# Designing a minibinder against a bacterial acetyltransferase

A tryptophan is the landmark of this site on a bacterial acetyltransferase. Its broad ring sits at one side of a surface made of short strands, rich in valine and isoleucine, and loops rich in glycine. The binder is a 64-residue miniprotein that meets this surface with a helix, a loop and a small sheet.

Target sequence: MTEKEKCAAGLLYDANYDKQLISERIACKDLCLEYNQLKNSDAGNRNKLIRKIIGSTKENICIEPSFWCDYGYNIEIGEDFYANHNLIILDCAKVRFGNHVFIGPNCSFYTAGHPLDAEQRNKGLEYARPITIGDNVWLGGNVVVLPGVSIGNNTVIGAGSVVTKDIPDHVVAVGNPCKVIKSIEHNHNQNI

Starting binder sequence: GLKKISFDELLYYLFSIANVISSTLEELEDDDDIKFTLEMVTSDGTVYTFYIGRNDEYYYREER

The two are predicted to dock like this:
């Protein structure tokens, strides 16, 4: 198995010395750098370039600069996506966003981890676990999502949270570690 | 002192404070009225402390 194939299978893999993976990250980071240097008024070129970076998108997306990711091709974005400034996605595994996702500034999505064993870590070994964000999700600013986490549909995450475990549908969750503090009802009663 | 707020006002703070650098949640298992405390620290040094009640009651205080 190639190191890229090991990574895709969720196995421990050589992230840091494999030539193919290094080349792919360099290429992706060069595109991110170009994206981050485009003028905001240059909507046409910004739209073209972000779609070249990200693996799949729908029609209406807006990602404010700066934006950084490792590979780009593991990112899948649904319709009506908005991310505020300084979004970081370490997409060593798949990061999937549903429809109508709103992300506050300075949010980070980490699929990558290192072994606890120092010898393995010093050899450049990593693992990657996918992240899944449902439909109609709102993240406040400065939210960190850790490897392997799923956030359910119709859920909101308060600013400054560190999401270490799965969050169910239809809740408000906050803090570090992030925990559910209230359920969200569907019917209209002046909340949200 | 503590100011009583609605859940909608709590949501406003949870999403309107853009420069939060720390958001510490503590669960209070032995308190009859308060389930969680949430301390949000902003980059300018302002600290917001929220008290999340067991009976849909919410409070906060701000320190500069």
């Amino acid at each position: 198995m190639t190191e890229k194939e090991k990574c895709a299978a969720g196995l421990l893999y050589d992230a840091n010395y494999d030539k193919q993976l290094i080349s792919e990250r360099i290429a992706c980071k060069d595109l991110c750098l170009e994206y981050n240097q485009l003028k905001n008024s240059d909507a046409g070129n910004r739209n073209k370039l972000i779609r070249k970076i990200i693996g799949s998108t729908k029609e209406n997306i807006c990602i404010e600069p700066s934006f950084w990711c490792d590979y780009g091709y593991n990112i899948e974005i649904g319709e009506d996506f908005y991310a505020n400034h300084n979004l970081i996605i370490l997409d060593c595994a798949k990061v999937r966003f549903g429809n109508h996702v709103f992300i506050g500034p300075n949010c980070s999505f980490y699929t990558a981890g290192h072994p606890l064993d120092a010898e393995q870590r010093n050899k450049g070994l990593e693992y990657a676990r996918p992240i899944t964000i449902g439909d109609n999700v709102w993240l406040g600013g400065n939210v960190v999502v850790l490897p392997g986490v799923s956030i359910g549909n119709n859920t909101v995450i308060g600013a400054g949270s560190v999401v270490t475990k799965d969050i169910p549908d239809h809740v408000v969750a906050v803090g570090n570690p992030c925990k559910v503090i209230k359920s969200i009802e569907h019917n209209h009663n002046q909340n949200i | 002192g503590l100011k009583k707020i609605s859940f909608d006002e709590l949501l406003y703070y949870l999403f309107s404070i853009a420069n939060v650098i720390s958001s510490t949640l503590e669960e209070l298992e032995d308190d009859d009225d308060i389930k969680f405390t949430l301390e949000m620290v902003t980059s300018d040094g302002t600290v917001y402390t929220f008290y999340i009640g067991r009976n849909d009651e919410y409070y906060y205080r701000e320190e500069r």

All structures and outcomes here are computed, with each effect resting on how a predicted interface is rated and not on any measurement. Each mutant is built on the running best and compared with it, beginning with the starting binder.

## The strand edge and the neighbouring loop

The first mutation is Ser23 to Asp, in the binder's first strand. The serine lies against target Gly160, and its backbone makes a hydrogen bond with the backbone of target Asn176.

Predicted binding deteriorates after this mutation, and the starting binder stays. The mutant has no reliable placement on the target, so its contacts cannot be read. A plausible reason is that the two backbones come close here, leaving a larger, charged side chain little room and little access to water.

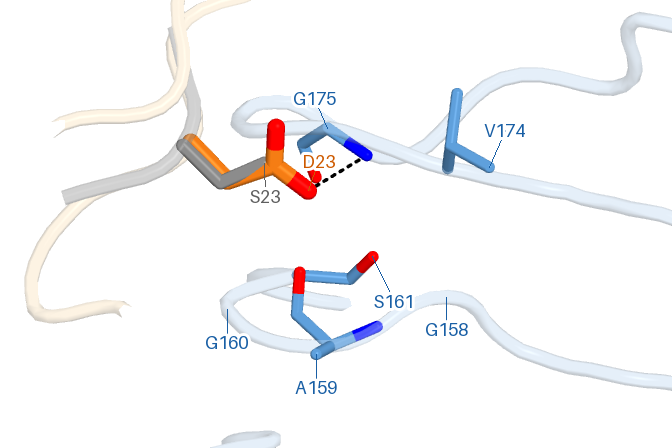
Ser23 to Asp near target Ala159, Gly160 and Gly175, with the old side chain in gray, the new one in orange and target residues in blue. These views use one predicted model apiece and draw its polar contacts as dashes; the text counts only contacts that most of the models share.

Next comes Val20 to Ala, in the loop after the binder's helix. The valine rests on target Ala159, while its backbone forms a hydrogen bond to target Asn142.

Introduced into this binder, the mutation is a predicted setback and is dropped. No trustworthy complex emerges. Alanine can offer the same backbone bond, so the likelier loss is the branched side chain that covers Ala159.

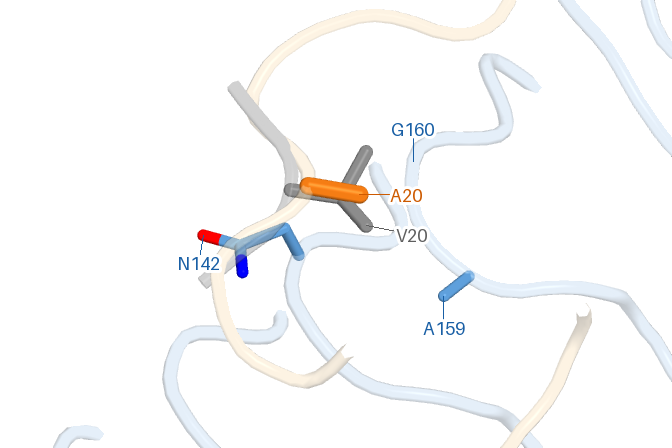
Val20 to Ala beside target Asn142, Ala159 and Gly160.

Another mutant combines Asp8 to Arg with Val20 to His. Binder Asp8, on the helix, only grazes the target's tail at Gln190, Asn191 and Ile192, and Val20 sits on Ala159 as before.

The predicted change in binding is a decrease, so neither mutation is kept. The binder's position is again uncertain. A polar ring may be a poor substitute for a compact hydrocarbon at position 20, but the charge reversal at position 8 could also be responsible.

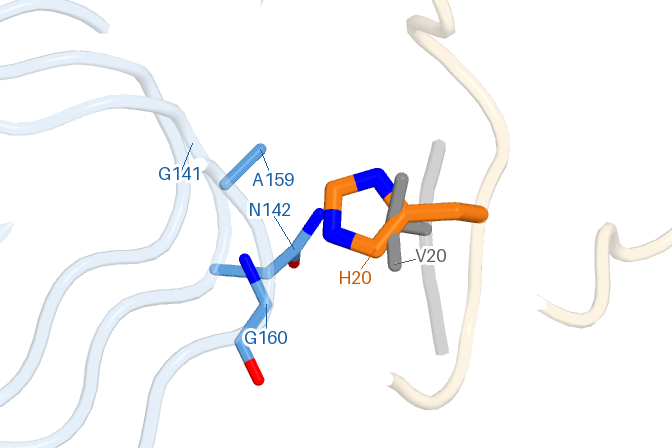
Val20 to His with target Gly141, Asn142, Ala159 and Gly160.

## The helix and the patch around Trp138

Now take Leu14 to Met together with Val20 to Ser. Binder Leu14 presses its side chain against target Val174 and shares a backbone hydrogen bond with Ala159, the same target residue that Val20 covers.

This mutant is expected to bind less strongly than the running best and is set aside. It lacks a dependable pose. Serine, like alanine, may leave Ala159 poorly covered, although the effect of the methionine cannot be separated from that.

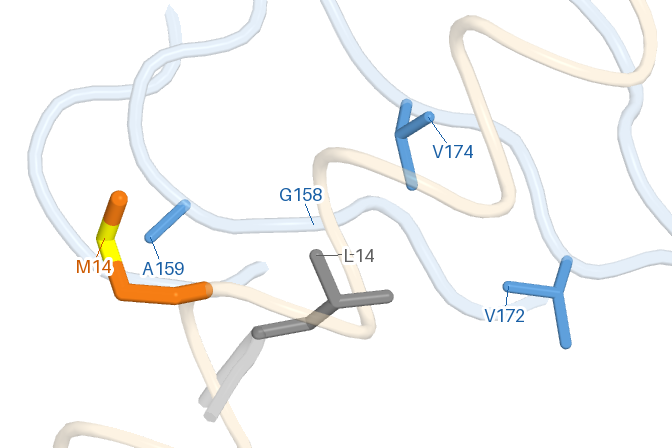
Leu14 to Met, overlaid on the earlier design's pose, with target Ala159, Val172 and Val174.

The following mutant pairs Leu14 to Tyr with Phe15 to Val. While Leu14 meets Val174, binder Phe15 spreads its ring over target Trp138, Gly140, Val156, Ile157 and Gly158.

Modelled binding deteriorates, and the pair is discarded. Without a credible complex, the explanation is conjecture. Tyrosine could crowd Val174, and valine, which is short and a weak helix former, might fail to reach across to Trp138.

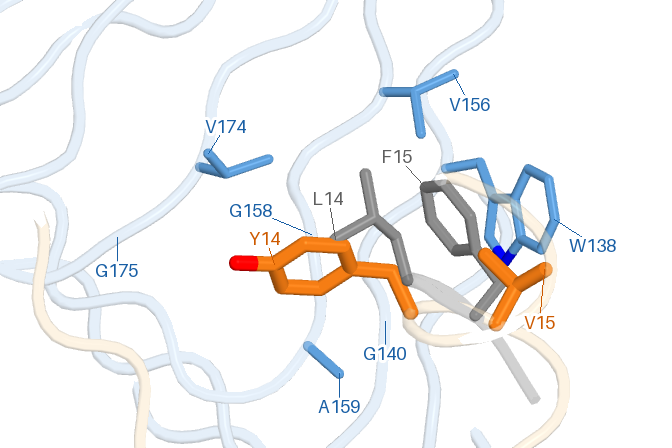
Leu14 to Tyr and Phe15 to Val among target Trp138, Val156, Ala159 and Val174.

Consider Phe15 to Tyr with Leu25 to Arg. Phe15 occupies the Trp138 patch, and Leu25, in the binder's first strand, lies against target Lys179.

Together these mutations are a setback for predicted binding, and the starting binder remains the running best. The docking is too uncertain to yield contacts. Tyrosine may push a hydroxyl into a snug, mostly nonpolar space, and arginine would bring a positive charge next to a lysine. Either could account for the result.

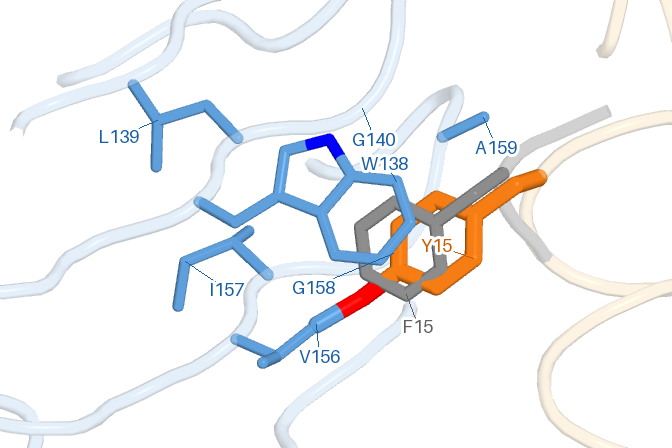
Phe15 to Tyr with target Trp138, Gly140, Val156, Ile157 and Gly158.

Phe15 to Met is a single mutation of the same ring that lies between Trp138, Val156 and the nearby target glycines.

The computed change in binding is a large increase, and this mutant becomes the running best. Met15 keeps the contacts with Trp138, Gly140, Val156 and Ile157 but no longer touches Gly158. Elsewhere, binder Asp8 gains a hydrogen bond to target His188, and Val20 loses its backbone bond to Asn142. Methionine is long, nonpolar and flexible, so it probably follows this surface better than a rigid ring, with a reach that valine lacks.

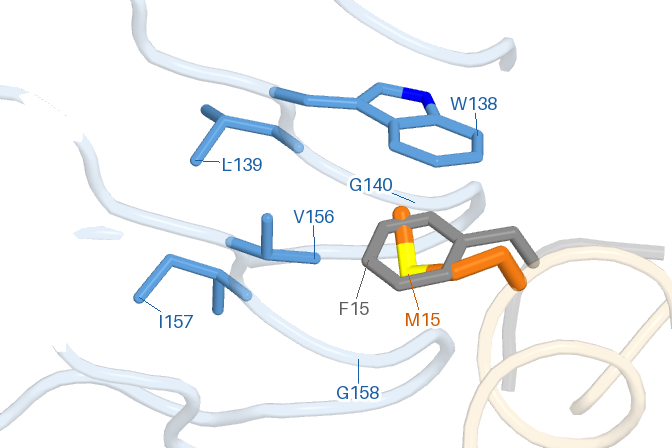
Phe15 to Met against target Trp138, Gly140, Val156 and Ile157.

## The binder's loops

With Met15 in place, the next mutation is Ala18 to Thr. This alanine, just past the binder's helix, makes no lasting contact with the target.

The mutant seems, in the prediction, to bind about as strongly as the running best, and it is not adopted. Thr18 only brushes target Asn142, probably too lightly to matter. Binder Asp8, Leu11 and Tyr12 lose their respective contacts with target His188, Val172 and Ile192 at no evident cost, which warns against giving any one of these much weight.

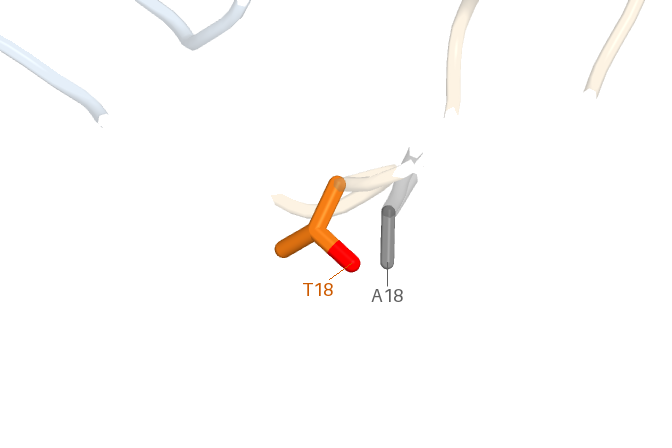
Ala18 to Thr, with no target residue near enough to be drawn.

One position along is Asn19 to Asp. The binder's asparagine makes only glancing contact with target Asn142.

Predicted binding remains comparable, so Asn19 stays. Aspartate touches Asn142 just as lightly, and the contacts of Asp8 with His188 and Tyr12 with Ile192 again disappear. The position is probably exposed enough for water to accommodate the new charge.

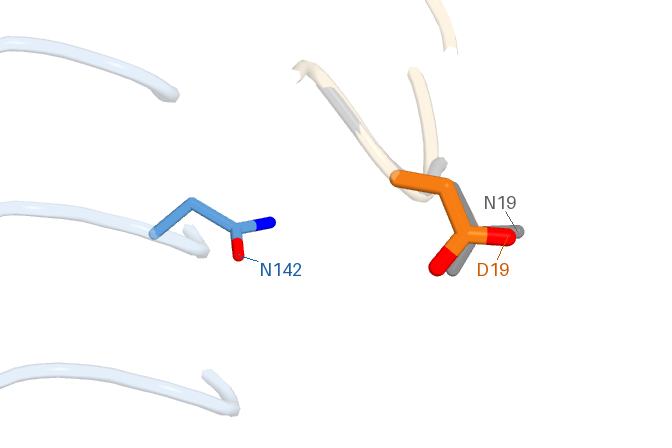
Asn19 to Asp next to target Asn142.

Val20 to Ala now returns, accompanied by Glu29 to Asp. In the running best, Val20 covers target Ala159 and Gly160, whereas Glu29, in a later binder loop, has no regular partner on the target.

The pair is a major setback for modelled binding and is rejected. No convincing pose is found. Since Val20 to Ala alone also hurt the starting binder, the missing valine is the main suspect, though Asp29 may contribute.

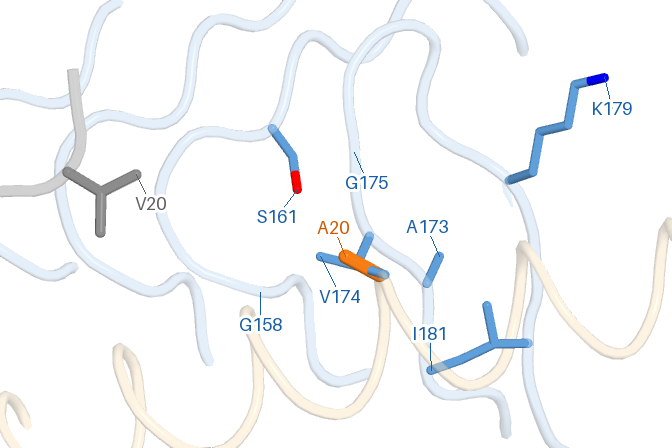
Val20 to Ala, superimposed on the earlier design's pose, with target residues including Gly158, Ser161, Val174 and Gly175.

## The face toward Val172, Val174 and Ile181

Leu10 to Tyr changes a residue of the binder's helix that scarcely reaches target Ile181.

The predicted change in binding is a steep decrease, and Leu10 is retained. Tyr10 does pack against Ile181, and Val20 recovers its backbone bond to Asn142. However, Val20 leaves Gly160, Leu11 leaves Val172, and Asp8 loses His188. The bulky ring may shift the helix against the rest of the binder, so a new contact need not mean a better interface.

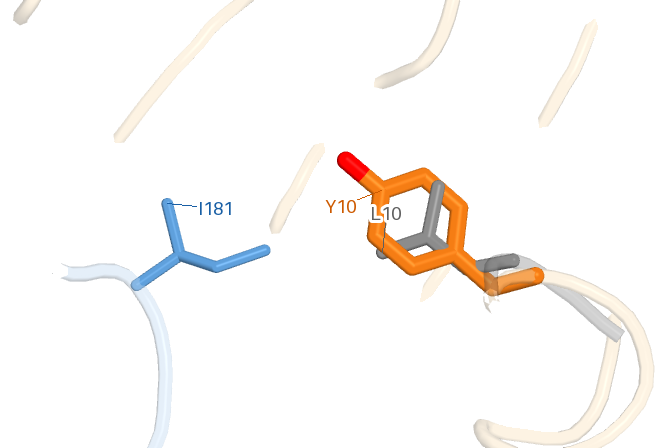
Leu10 to Tyr beside target Ile181.

Leu10 to Asn puts a small polar group in place of the same leucine at the fringe of Ile181.

This mutant is expected to bind far less strongly than the running best, and it too is dropped. Asn10 still just grazes Ile181, and binder Ser23 adds a contact with target Gly175, so the contacts do not explain the fall. The two substitutions together suggest that leucine's size and nonpolar character support the binder's own packing.

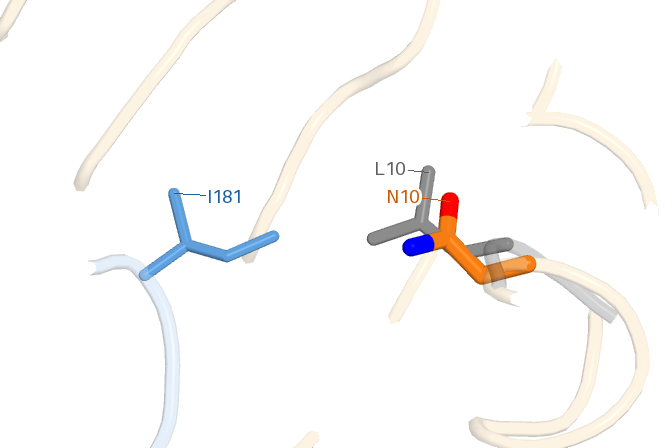
Leu10 to Asn beside target Ile181.

Next, Leu11 to Ala is combined with Leu38 to Gly. Leu11 extends from the binder's helix to target Val172, and Leu38 from its second strand to target Val174.

Computed binding deteriorates sharply, leaving the running best unchanged. The mutant cannot be placed with any certainty. Both mutations remove hydrocarbon that covers a target valine, and glycine may also loosen the binder's sheet, but their shares of the loss are unknown.

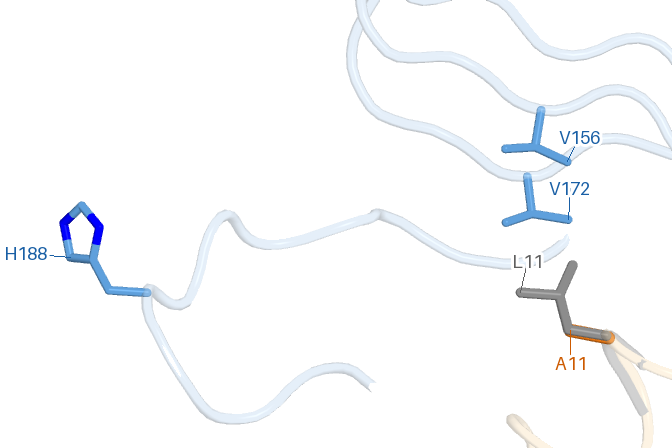
Leu11 to Ala with target Val156, Val172 and His188.

## The binder's sheet

Leu25 to Ser and Glu27 to Met both alter the binder's first strand. Leu25 packs along target Lys179, and Glu27 forms a salt bridge with that lysine.

These mutations are a severe setback for predicted binding and are not carried forward. Ser25 makes hydrogen bonds to the backbone of target Asn176 and Pro177, Met27 lies against Lys179, and binder Phe36 picks up Val174. The helix contacts with His188, Val172 and Ile192 are lost. The new polar bonds probably fail to repay the loss of the leucine's packing, the salt bridge, or both.

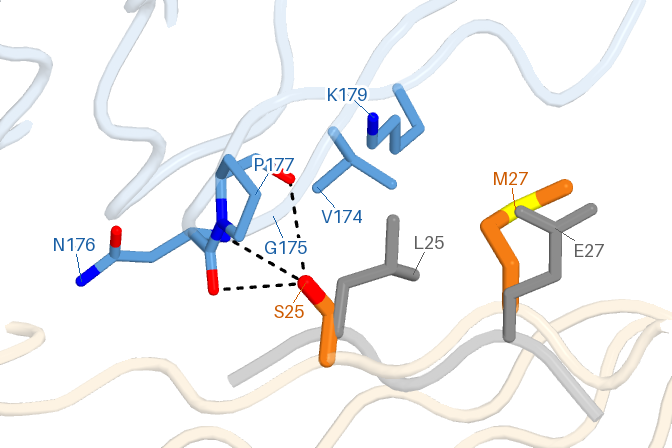
Leu25 to Ser and Glu27 to Met with target Asn176, Pro177 and Lys179.

Ser23 to Ala is paired with Glu39 to Lys. In the running best, Ser23 lies on target Gly160, makes a hydrogen bond to the backbone of Ala159, and pairs its own backbone with Asn176. Glu39, in the binder's second strand, has no persistent target contact.

The predicted change in binding is an increase, and this mutant becomes the running best. Ala23 keeps the Gly160 contact and the backbone bond with Asn176 while giving up the bond to Ala159. Lys39 remains clear of the target. A methyl group may suit this tight spot, which would fit the earlier result with aspartate, but the lysine could be acting through the binder's charge or fold, so neither gets sole credit.

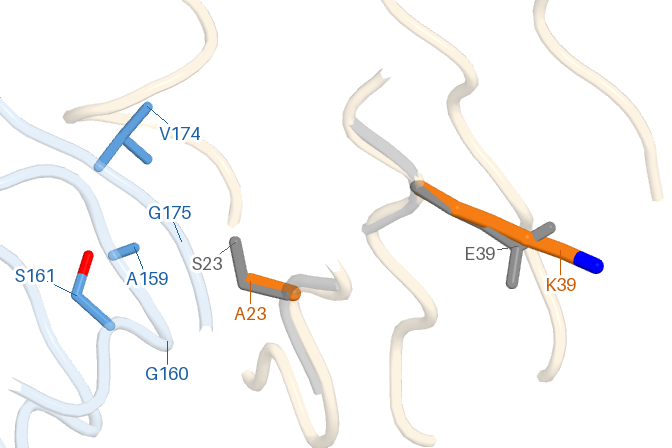
Ser23 to Ala and Glu39 to Lys, with target Ala159, Gly160, Val174 and Gly175.

## What this target wants from a binder

The best design overall carries Phe15 to Met, Ser23 to Ala and Glu39 to Lys. Its modelled interface is well defined, and it is predicted to bind far better than the starting binder.

Final binder sequence: GLKKISFDELLYYLMSIANVISATLEELEDDDDIKFTLKMVTSDGTVYTFYIGRNDEYYYREER

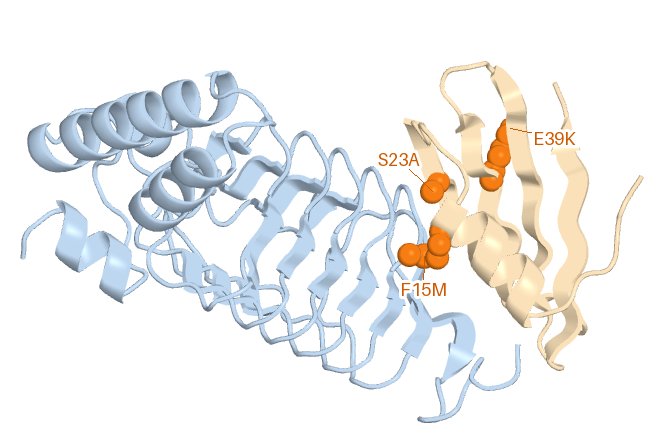
The final complex, with the target in pale blue, the binder in pale orange and the side chains that differ from the start as orange spheres.

The predictions favor a largely nonpolar face with closely matched side chains. Binder position 15 does best with flexible methionine against target Trp138, Val156 and Ile157. Position 20 favors valine over Ala159 and Gly160. Position 23 favors a small, uncharged residue where the backbone pairs with Asn176, and Leu10 is worth keeping even though it hardly meets the target.

Binder Leu11, Leu14, Leu25 and Leu38 cover target Val172, Val174 and Lys179, with Leu14 and Leu25 also making backbone bonds to Ala159 and Asn176, respectively. Every mutant that replaces one of them fares worse, though always with a second mutation present. Binder Phe7, Phe36, Met40 and Ile52 extend the packing, and Asp56 forms a salt bridge with target Lys182, but these positions are untested.

The predictions argue against aspartate at position 23, alanine and probably polar residues at position 20, and either tyrosine or asparagine at position 10. Positions 18 and 19 tolerate the modest changes tried. Across this site, the modelled designs favor nonpolar fit and backbone pairing over additional side-chain hydrogen bonds.